Designing a minibinder against an actinomycete MarR-type protein

The target is an HTH marR-type domain-containing protein from Actinomycetes, or possibly one domain of it.

Target sequence: MTTSSADAPEHLRLAEALVRMTHVVQQVFSEESRRLGLTSPQAQLMCQLTEGPVGMTELSRSLHLERSSLSGLVDRVERRALVRRVPDDCDRRVNRIALTEEGDSLAHEVHNAISKQLEELTDAARVADAGAMTSALLRIAEHYDATRS

Starting binder sequence: PSAEERRYYRRIQLRLGLIAAEQRKQAILEKMEDAAALGDPEEKERLAKALREAMEAIERIERSYEEALKQ

The two are predicted to dock like this:
């Protein structure tokens, strides 16, 4: 009886596939951001702000940046008039970061460009049941988010 | 772990390294915008060297991954 690498434990095959897709998404994000004149960190910051102002502590956590690195990133994007610092209503020592009108427009352009590229890749790969794939990925992600709350 | 399992772990580790190396490259590019705006030629040269090193690391990891696929 013969065995092949296709008989590898399913959990290792899944892990490798997900890690490989993480890199693909990272590359698409960087390439589309660059085409729109943004570094990947700049675009990531702006995408975190599309649903409203966010505090520096939360941004530091979500972007995995030390406070000083985040402050420098915000300064660079603020100099481009894409974000602004706003004081928190309850504590004026706490800054929230908000998109400007131009920043909001550009953040949505980034989001749309990335979504389009990922859709094109999925279509070109001829995934037999893209809907089932999407549902499975979302269930995993939603479970992860729930265990963190 | 089996020999097959060790091959999968190595490929996963190489991809995780590639993700981290790309993040480092993007951080350098971000800092280079600031150095260019300030007109600091020493900082600009230091960042350019760091960028070349980051790109070389990415290439090394990519080659290692390709070699791992052949095994």
């Amino acid at each position: 009886m013969t065995t092949s690498s296709a008989d590898a434990p399913e959990h290792l095959r899944l892990a490798e596939a997900l890690v490989r897709m993480t890199h693909v998404v990272q590359q698409v994000f960087s390439e589309e951001s660059r085409r729109l004149g943004l570094t990947s960190p700049q675009a990531q910051l702006m995408c975190q702000l599309t649903e409203g102002p966010v505090g520096m502590t939360e941004l530091s956590r979500s972007l995995h940046l030390e406070r000083s690195s985040l402050s420098g990133l915000v300064d660079r994007v603020e100099r481009r008039a894409l974000v602004r610092r706003v004081p928190d209503d309850c504590d004026r020592r706490v800054n929230r970061i908000a998109l400007t009108e131009e920043g909001d427009s550009l953040a949505h352009e980034v989001h749309n460009a990335i979504s389009k590229q990922l859709e094109e890749l999925t279509d070109a790969a001829r995934v037999a049941d893209a809907g089932a794939m999407t549902s499975a990925l979302l269930r995993i992600a939603e479970h992860y988010d729930a265990t963190r709350s | 772990p089996s020999a097959e399992e060790r091959r999968y772990y190595r490929r996963i580790q190489l991809r995780l390294g590639l993700i981290a190396a790309e993040q480092r490259k993007q951080a350098i590019l971000e800092k280079m915008e600031d150095a260019a705006a300030l007109g600091d030629p020493e900082e600009k040269e230091r960042l350019a060297k760091a960028l070349r090193e980051a790109m070389e690391a990415i290439e090394r990891i990519e080659r290692s991954y390709e070699e791992a696929l052949k095994q």

Every structure and every effect on binding described here is predicted by computer, not measured.

1. What happens when the binder takes the swap Glu5Asn, near the start of its first helix? Result: The mutant performs about the same as the starting design in silico. Glu5 lies against the target's Pro9 and Leu12, and the shorter Asn keeps only Leu12. Farther along, the binder's Gln26 loses touch with target Pro41, and its Glu30 loses a hydrogen bond to target Thr39. These contacts appear to be dispensable here, and the starting design remains the best design so far.

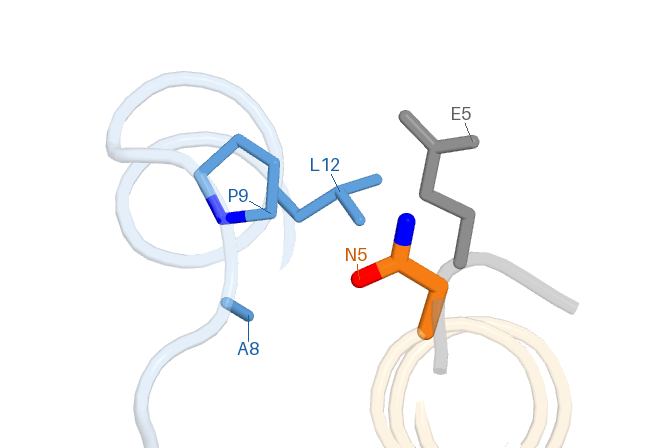
Glu5Asn beside target Ala8, Pro9 and Leu12, with the old side chain in gray, the new one in orange and the target's residues in blue. Throughout, dashed lines are the polar contacts of just the one model drawn; a bond that most other predictions lack is treated as absent in the text.

2. How does the binder respond to Ile19Val, midway along the first helix? Result: In silico, the mutant is on a par with the best design so far. Ile19 rests against the target's Thr22 and His23, and its backbone forms a hydrogen bond with target Gln26. Val preserves all of this. It is one carbon smaller but still branched and nonpolar, which is probably enough to fill the site. Ile19 stays.

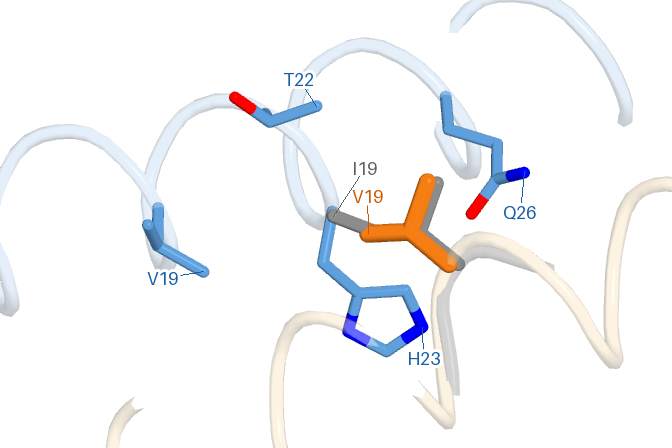
Ile19Val with target Val19, Thr22, His23 and Gln26.

3. What does Glu4Asp do, shortening an acidic side chain near the binder's N-terminus? Result: The computed standing is essentially unchanged. Glu4 touches the target's Ala8 and hydrogen-bonds to its backbone, whereas Asp makes no lasting contact with the target. The binder's Gln26 also slips away from target Pro41. The hydrogen bond at this edge of the interface seems to be worth little, perhaps because water can readily replace it. The swap is not kept.

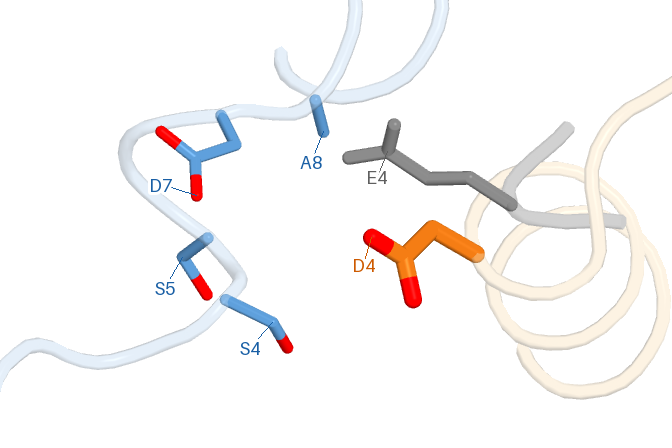
Glu4Asp near target Ser4, Ser5, Asp7 and Ala8.

4. What comes of Tyr8Leu, which trades an aromatic ring in the binder's first helix for an aliphatic side chain? Result: The mutant roughly matches the best design so far in silico. Tyr8 spreads across the target's Ala8, Leu12, Arg13 and Glu16, while Leu reaches only Ala8. The contact between binder Gln26 and target Pro41 is also lost. The ring's broad footprint apparently gives no clear advantage in this design, but neither does removing it, so Tyr8 remains.

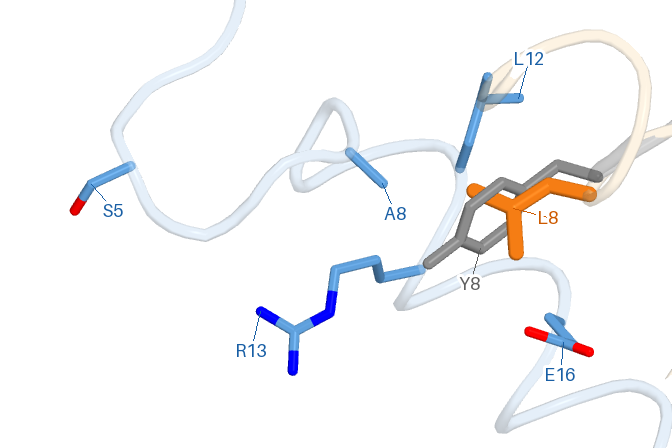
Tyr8Leu with target Ala8, Leu12, Arg13 and Glu16.

5. What if the charge at binder position 4 is reversed, with Glu4Lys? Result: Again the prediction hardly moves. Lys gives up the contact and backbone hydrogen bond that Glu4 makes with the target's Ala8, and it finds no stable partner in their place. Since a positive side chain does about as well as a negative one, charge is unlikely to matter much here. The binder keeps Glu4.

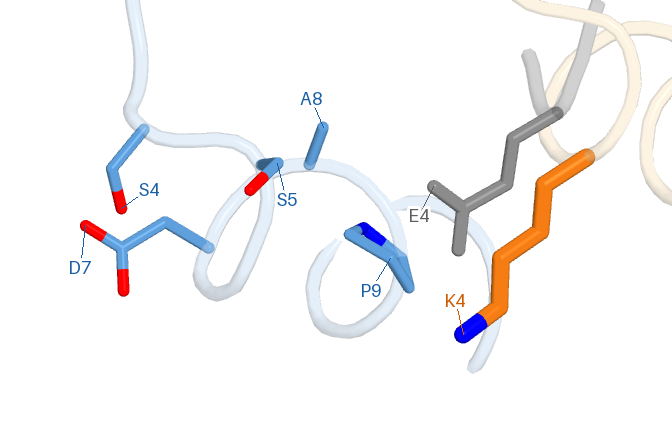
Glu4Lys near target Ser4, Ser5, Asp7, Ala8 and Pro9.

6. How does the design fare with Glu22Ala, which trims a side chain in the binder's first helix to a methyl group? Result: This mutant underperforms in silico. Glu22 lies along the target's Gln26 and Gln27, a polar surface that suits a long polar side chain. With Ala, the binder can no longer be placed on the target with confidence, so its new contacts cannot be described. A reasonable inference is that Ala is too short to support this part of the interface. Glu22 is retained.

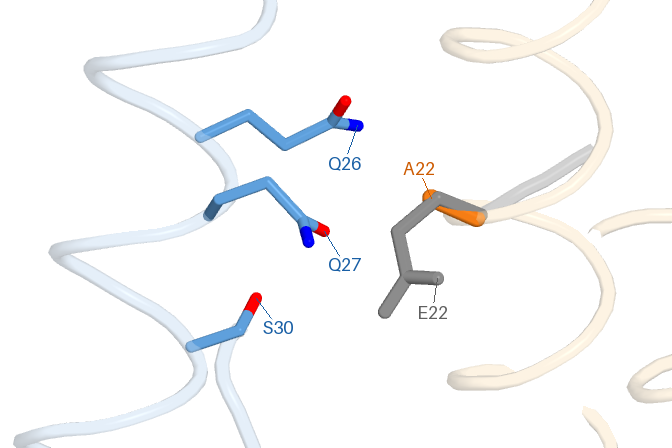
Glu22Ala with target Gln26, Gln27 and Ser30.

7. What follows from Glu4Ser, which puts a small, uncharged residue near the binder's N-terminus? Result: Mutant and best design so far come out about level in silico. Ser only grazes the target's Pro9, and Glu4's contact and hydrogen bond with target Ala8 are gone. The binder's Tyr8 also loses touch with target Glu16. With Asp, Lys and Ser all tolerated, position 4 looks peripheral to the interface. This swap is set aside too.

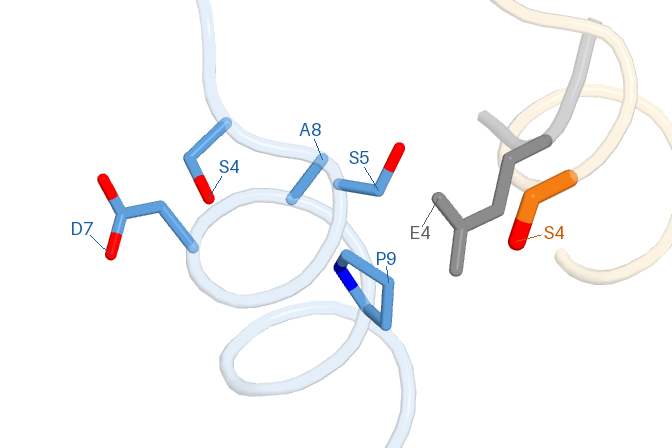
Glu4Ser near target Ser4, Ser5, Asp7, Ala8 and Pro9.

8. What is the effect of Glu30Met, a nonpolar side chain for an acidic one late in the binder's first helix? Result: The best design so far outperforms the mutant in silico. Glu30 sits among the target's Thr39, Pro41, Gln42, Leu73 and Arg76, with hydrogen bonds to Thr39 and Gln42 and a salt bridge to Arg76. The Met mutant has no reliably predicted binding position. Met has a similar length but no charge and little capacity for hydrogen bonding, which suggests that this site depends on the carboxylate. Glu30 stays.

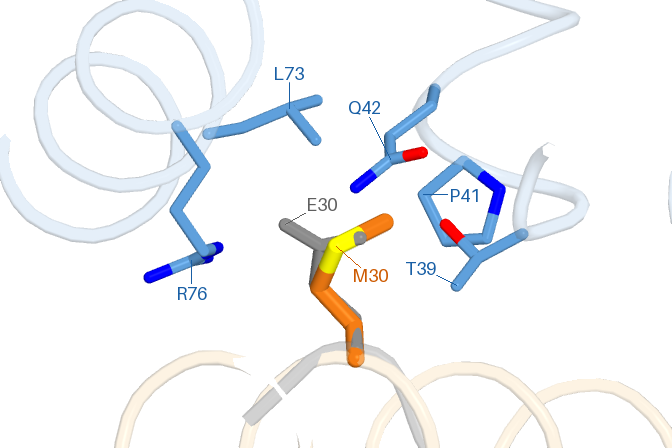
Glu30Met, with the mutant laid onto the earlier design's pose, among target Thr39, Pro41, Gln42, Leu73 and Arg76.

9. What does the binder make of Ile19Gln, a polar residue in the middle of its first helix? Result: The mutant underperforms the best design so far in silico. Ile19 nestles against the target's Thr22 and His23, with its backbone bonded to target Gln26, but with Gln the arrangement of the complex becomes uncertain. Val was tolerated here, so the position probably calls for a compact nonpolar group, and a flexible amide may be costly to shield from water. The swap is dropped.

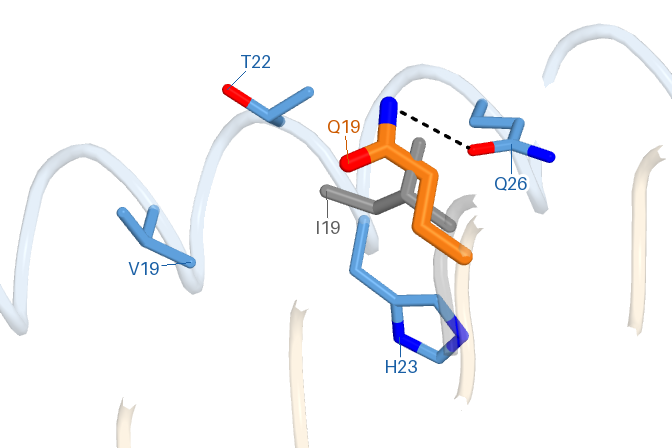
Ile19Gln with target Val19, Thr22, His23 and Gln26.

10. What happens with Ile61Leu, in the binder's second helix? Result: In silico, the mutant outperforms the best design so far and takes its place. Neither Ile nor Leu makes a lasting contact with the target, so the interface contacts do not explain the gain. Leu generally favors helices more than the beta-branched Ile does and might steady the binder's own fold, though that is conjecture. Leu61 is carried forward.

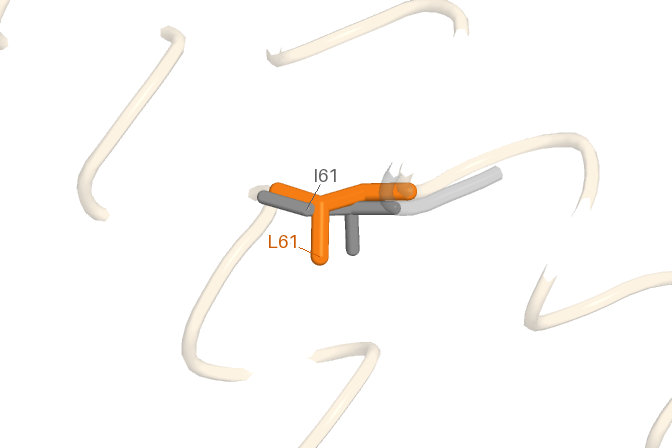
Ile61Leu, with no target residue close enough to be drawn.

11. How does Gln26Tyr play out, bringing an aromatic ring into the binder's first helix? Result: The mutant holds about even in silico. The binder's Gln26 touches target Ser40 and Pro41 and hydrogen-bonds to the Ser40 backbone. Tyr loses that bond and the Pro41 contact, lying instead against target Gln26, Ser30 and Ser40. Meanwhile, binder Glu22 trades its packing against target Gln26 for a hydrogen bond to it, and both touches and hydrogen-bonds to target His23. The gains and losses may simply cancel. The binder keeps its Gln26.

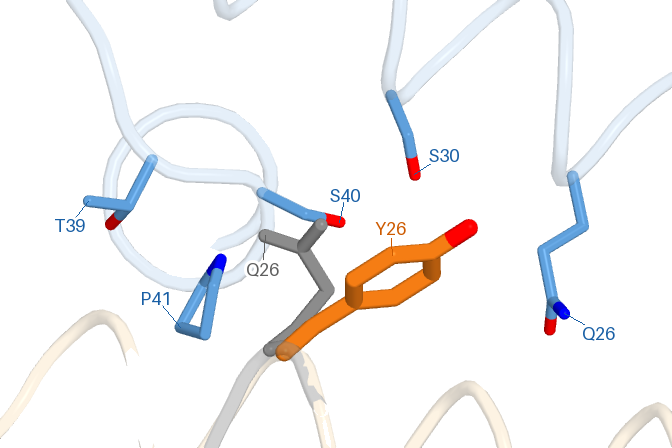
The binder's Gln26Tyr swap with target Gln26, Ser30, Thr39, Ser40 and Pro41.

12. What about Leu16Trp, which makes a nonpolar side chain in the binder's first helix much larger? Result: Here the mutant underperforms in silico. Leu16 touches the target's Val19, and so does Trp, so the contacts alone do not account for the decline. The bulky indole finds no additional partner and may be awkward to accommodate. Leu16 is left in place.

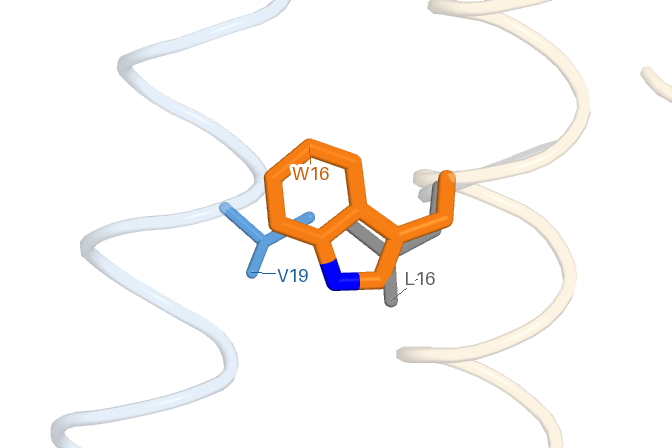
Leu16Trp beside target Val19.

13. Where does Arg15Leu lead, removing a positive charge from the binder's first helix? Result: This mutant outperforms the best design so far in silico. Arg15 lies against the target's Val19, Arg20 and His23 and hydrogen-bonds to His23, but it also holds its charge close to that of Arg20. Leu gives up His23 while keeping Val19 and Arg20. Relief from repulsion, together with a nonpolar partner for Val19, plausibly outweighs the lost bond. Elsewhere, binder Glu22 gains a hydrogen bond to target Ser30 and binder Tyr65 meets target Arg20, while binder Ile12 and Glu30 lose touch with target Ala15 and Pro41, respectively. Leu15 joins Leu61 in the new best design so far.

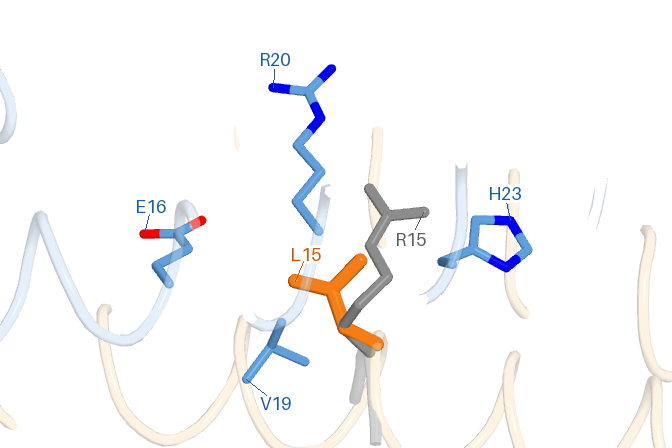
Arg15Leu with target Glu16, Val19, Arg20 and His23.

14. What does Tyr8Leu do in a binder that now carries Leu15 and Leu61? Result: This time the swap yields a mutant that outperforms the best design so far in silico, and it is kept. Leu loses Tyr8's contact with the target's Glu16 but retains Ala8, Leu12 and Arg13, and binder Ile12 regains target Ala15. In mutant 4, where the same swap made no clear difference, Leu reached only Ala8. The intervening swaps may let the helix settle so that Leu can meet the nonpolar parts of this patch, although neither can be singled out as the cause.

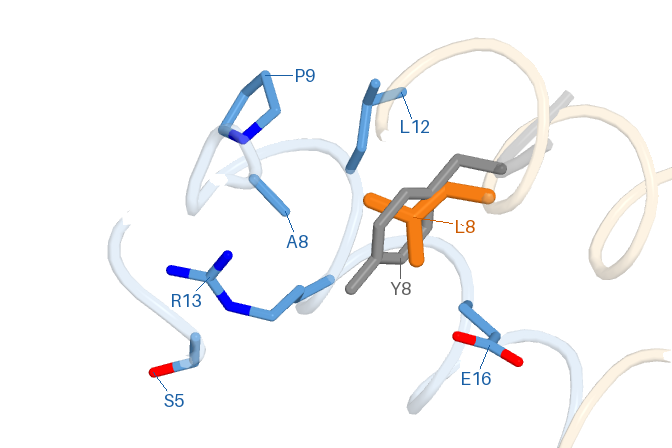
Tyr8Leu with target Ala8, Pro9, Leu12, Arg13 and Glu16.

15. How does the neighboring binder position take Tyr9Arg? Result: The computed performance stays much as it was. Tyr9 touched the target's Leu12 in the starting design but has no persistent target contact in the best design so far. Arg reaches Leu12, presumably with the nonpolar stretch of its side chain. That added contact brings no evident benefit, and Tyr9 remains.

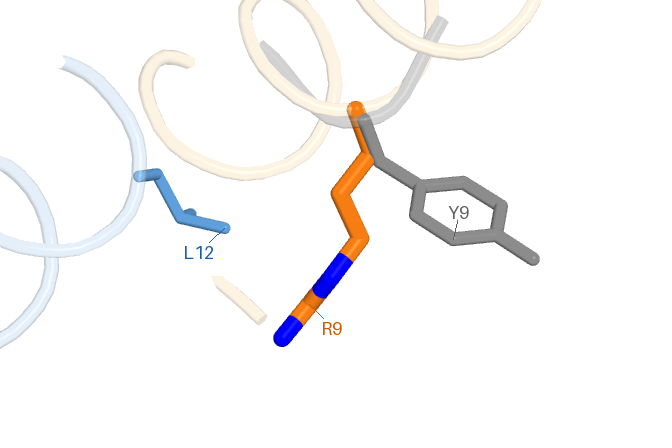
Tyr9Arg beside target Leu12.

16. What is the outcome of Leu29Glu, which adds a negative charge late in the binder's first helix? Result: Against the best design so far, the mutant underperforms in silico. Leu29 only brushes the target's Thr39, and Glu makes no stable target contact. The losses spread to its neighbors: binder Gln26 loses its hydrogen bond to the backbone of target Ser40, binder Glu30 its packing against target Gln42, and binder Asp34 its salt bridge to target Arg79. Leu29 may help position this stretch of helix, which another acid close to binder Glu30 and Glu33 could unsettle. The swap is not adopted.

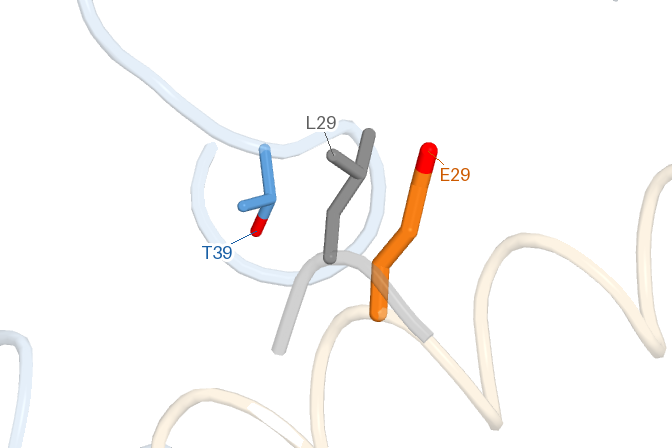
Leu29Glu near target Thr39.

The best design overall is mutant 14, which combines Ile61Leu, Arg15Leu and Tyr8Leu. It outperforms the starting design in silico by a wide margin, and its interface is predicted with confidence.

Final binder sequence: PSAEERRLYRRIQLLLGLIAAEQRKQAILEKMEDAAALGDPEEKERLAKALREAMEAIERLERSYEEALKQ

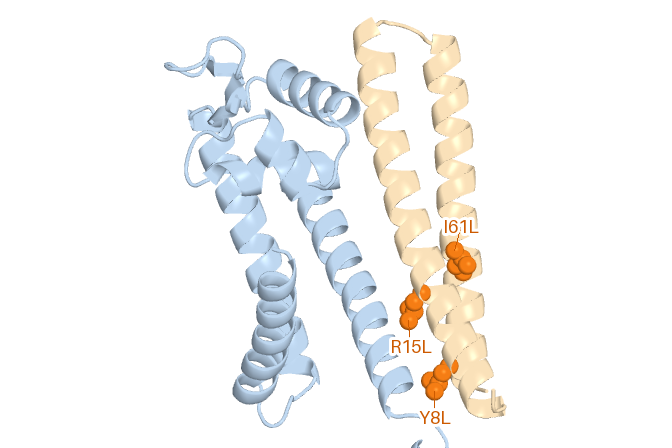
The whole final complex, with the target in pale blue, the binder in pale orange and the side chains that differ from the start as orange spheres.

What, then, does this target want from a binder? The predictions favor a long helix with a largely nonpolar face followed by a polar, acidic one. On the nonpolar face, binder Leu8, Ile12, Leu15, Leu16, Leu18 and Ile19 cover the target from Ala8 to His23. Medium-sized aliphatic side chains suit this stretch: Leu at 15 and 16, Ile or Val at 19, and Leu at 8, whose advantage appears only with Leu15 and Leu61 present. Alongside them, binder Arg11 and Tyr65 engage target Glu16, though neither was varied, and Leu is preferred at binder position 61, away from the target.

On the polar face, the predictions favor keeping binder Glu22 against target Gln26 and Ser30, and binder Glu30 among target Thr39, Gln42 and Arg76. Binder Glu33 and Asp34, also untested, extend this network to target Gln42, Arg76 and Arg79. Binder position 26 accepts Gln or Tyr, and positions 4, 5 and 9 tolerate the swaps tried. The predictions argue against a positive charge at binder position 15 beside target Arg20, a bulky ring at 16, a polar amide at 19, a short side chain at 22, an acid at 29 and the loss of the acid at 30.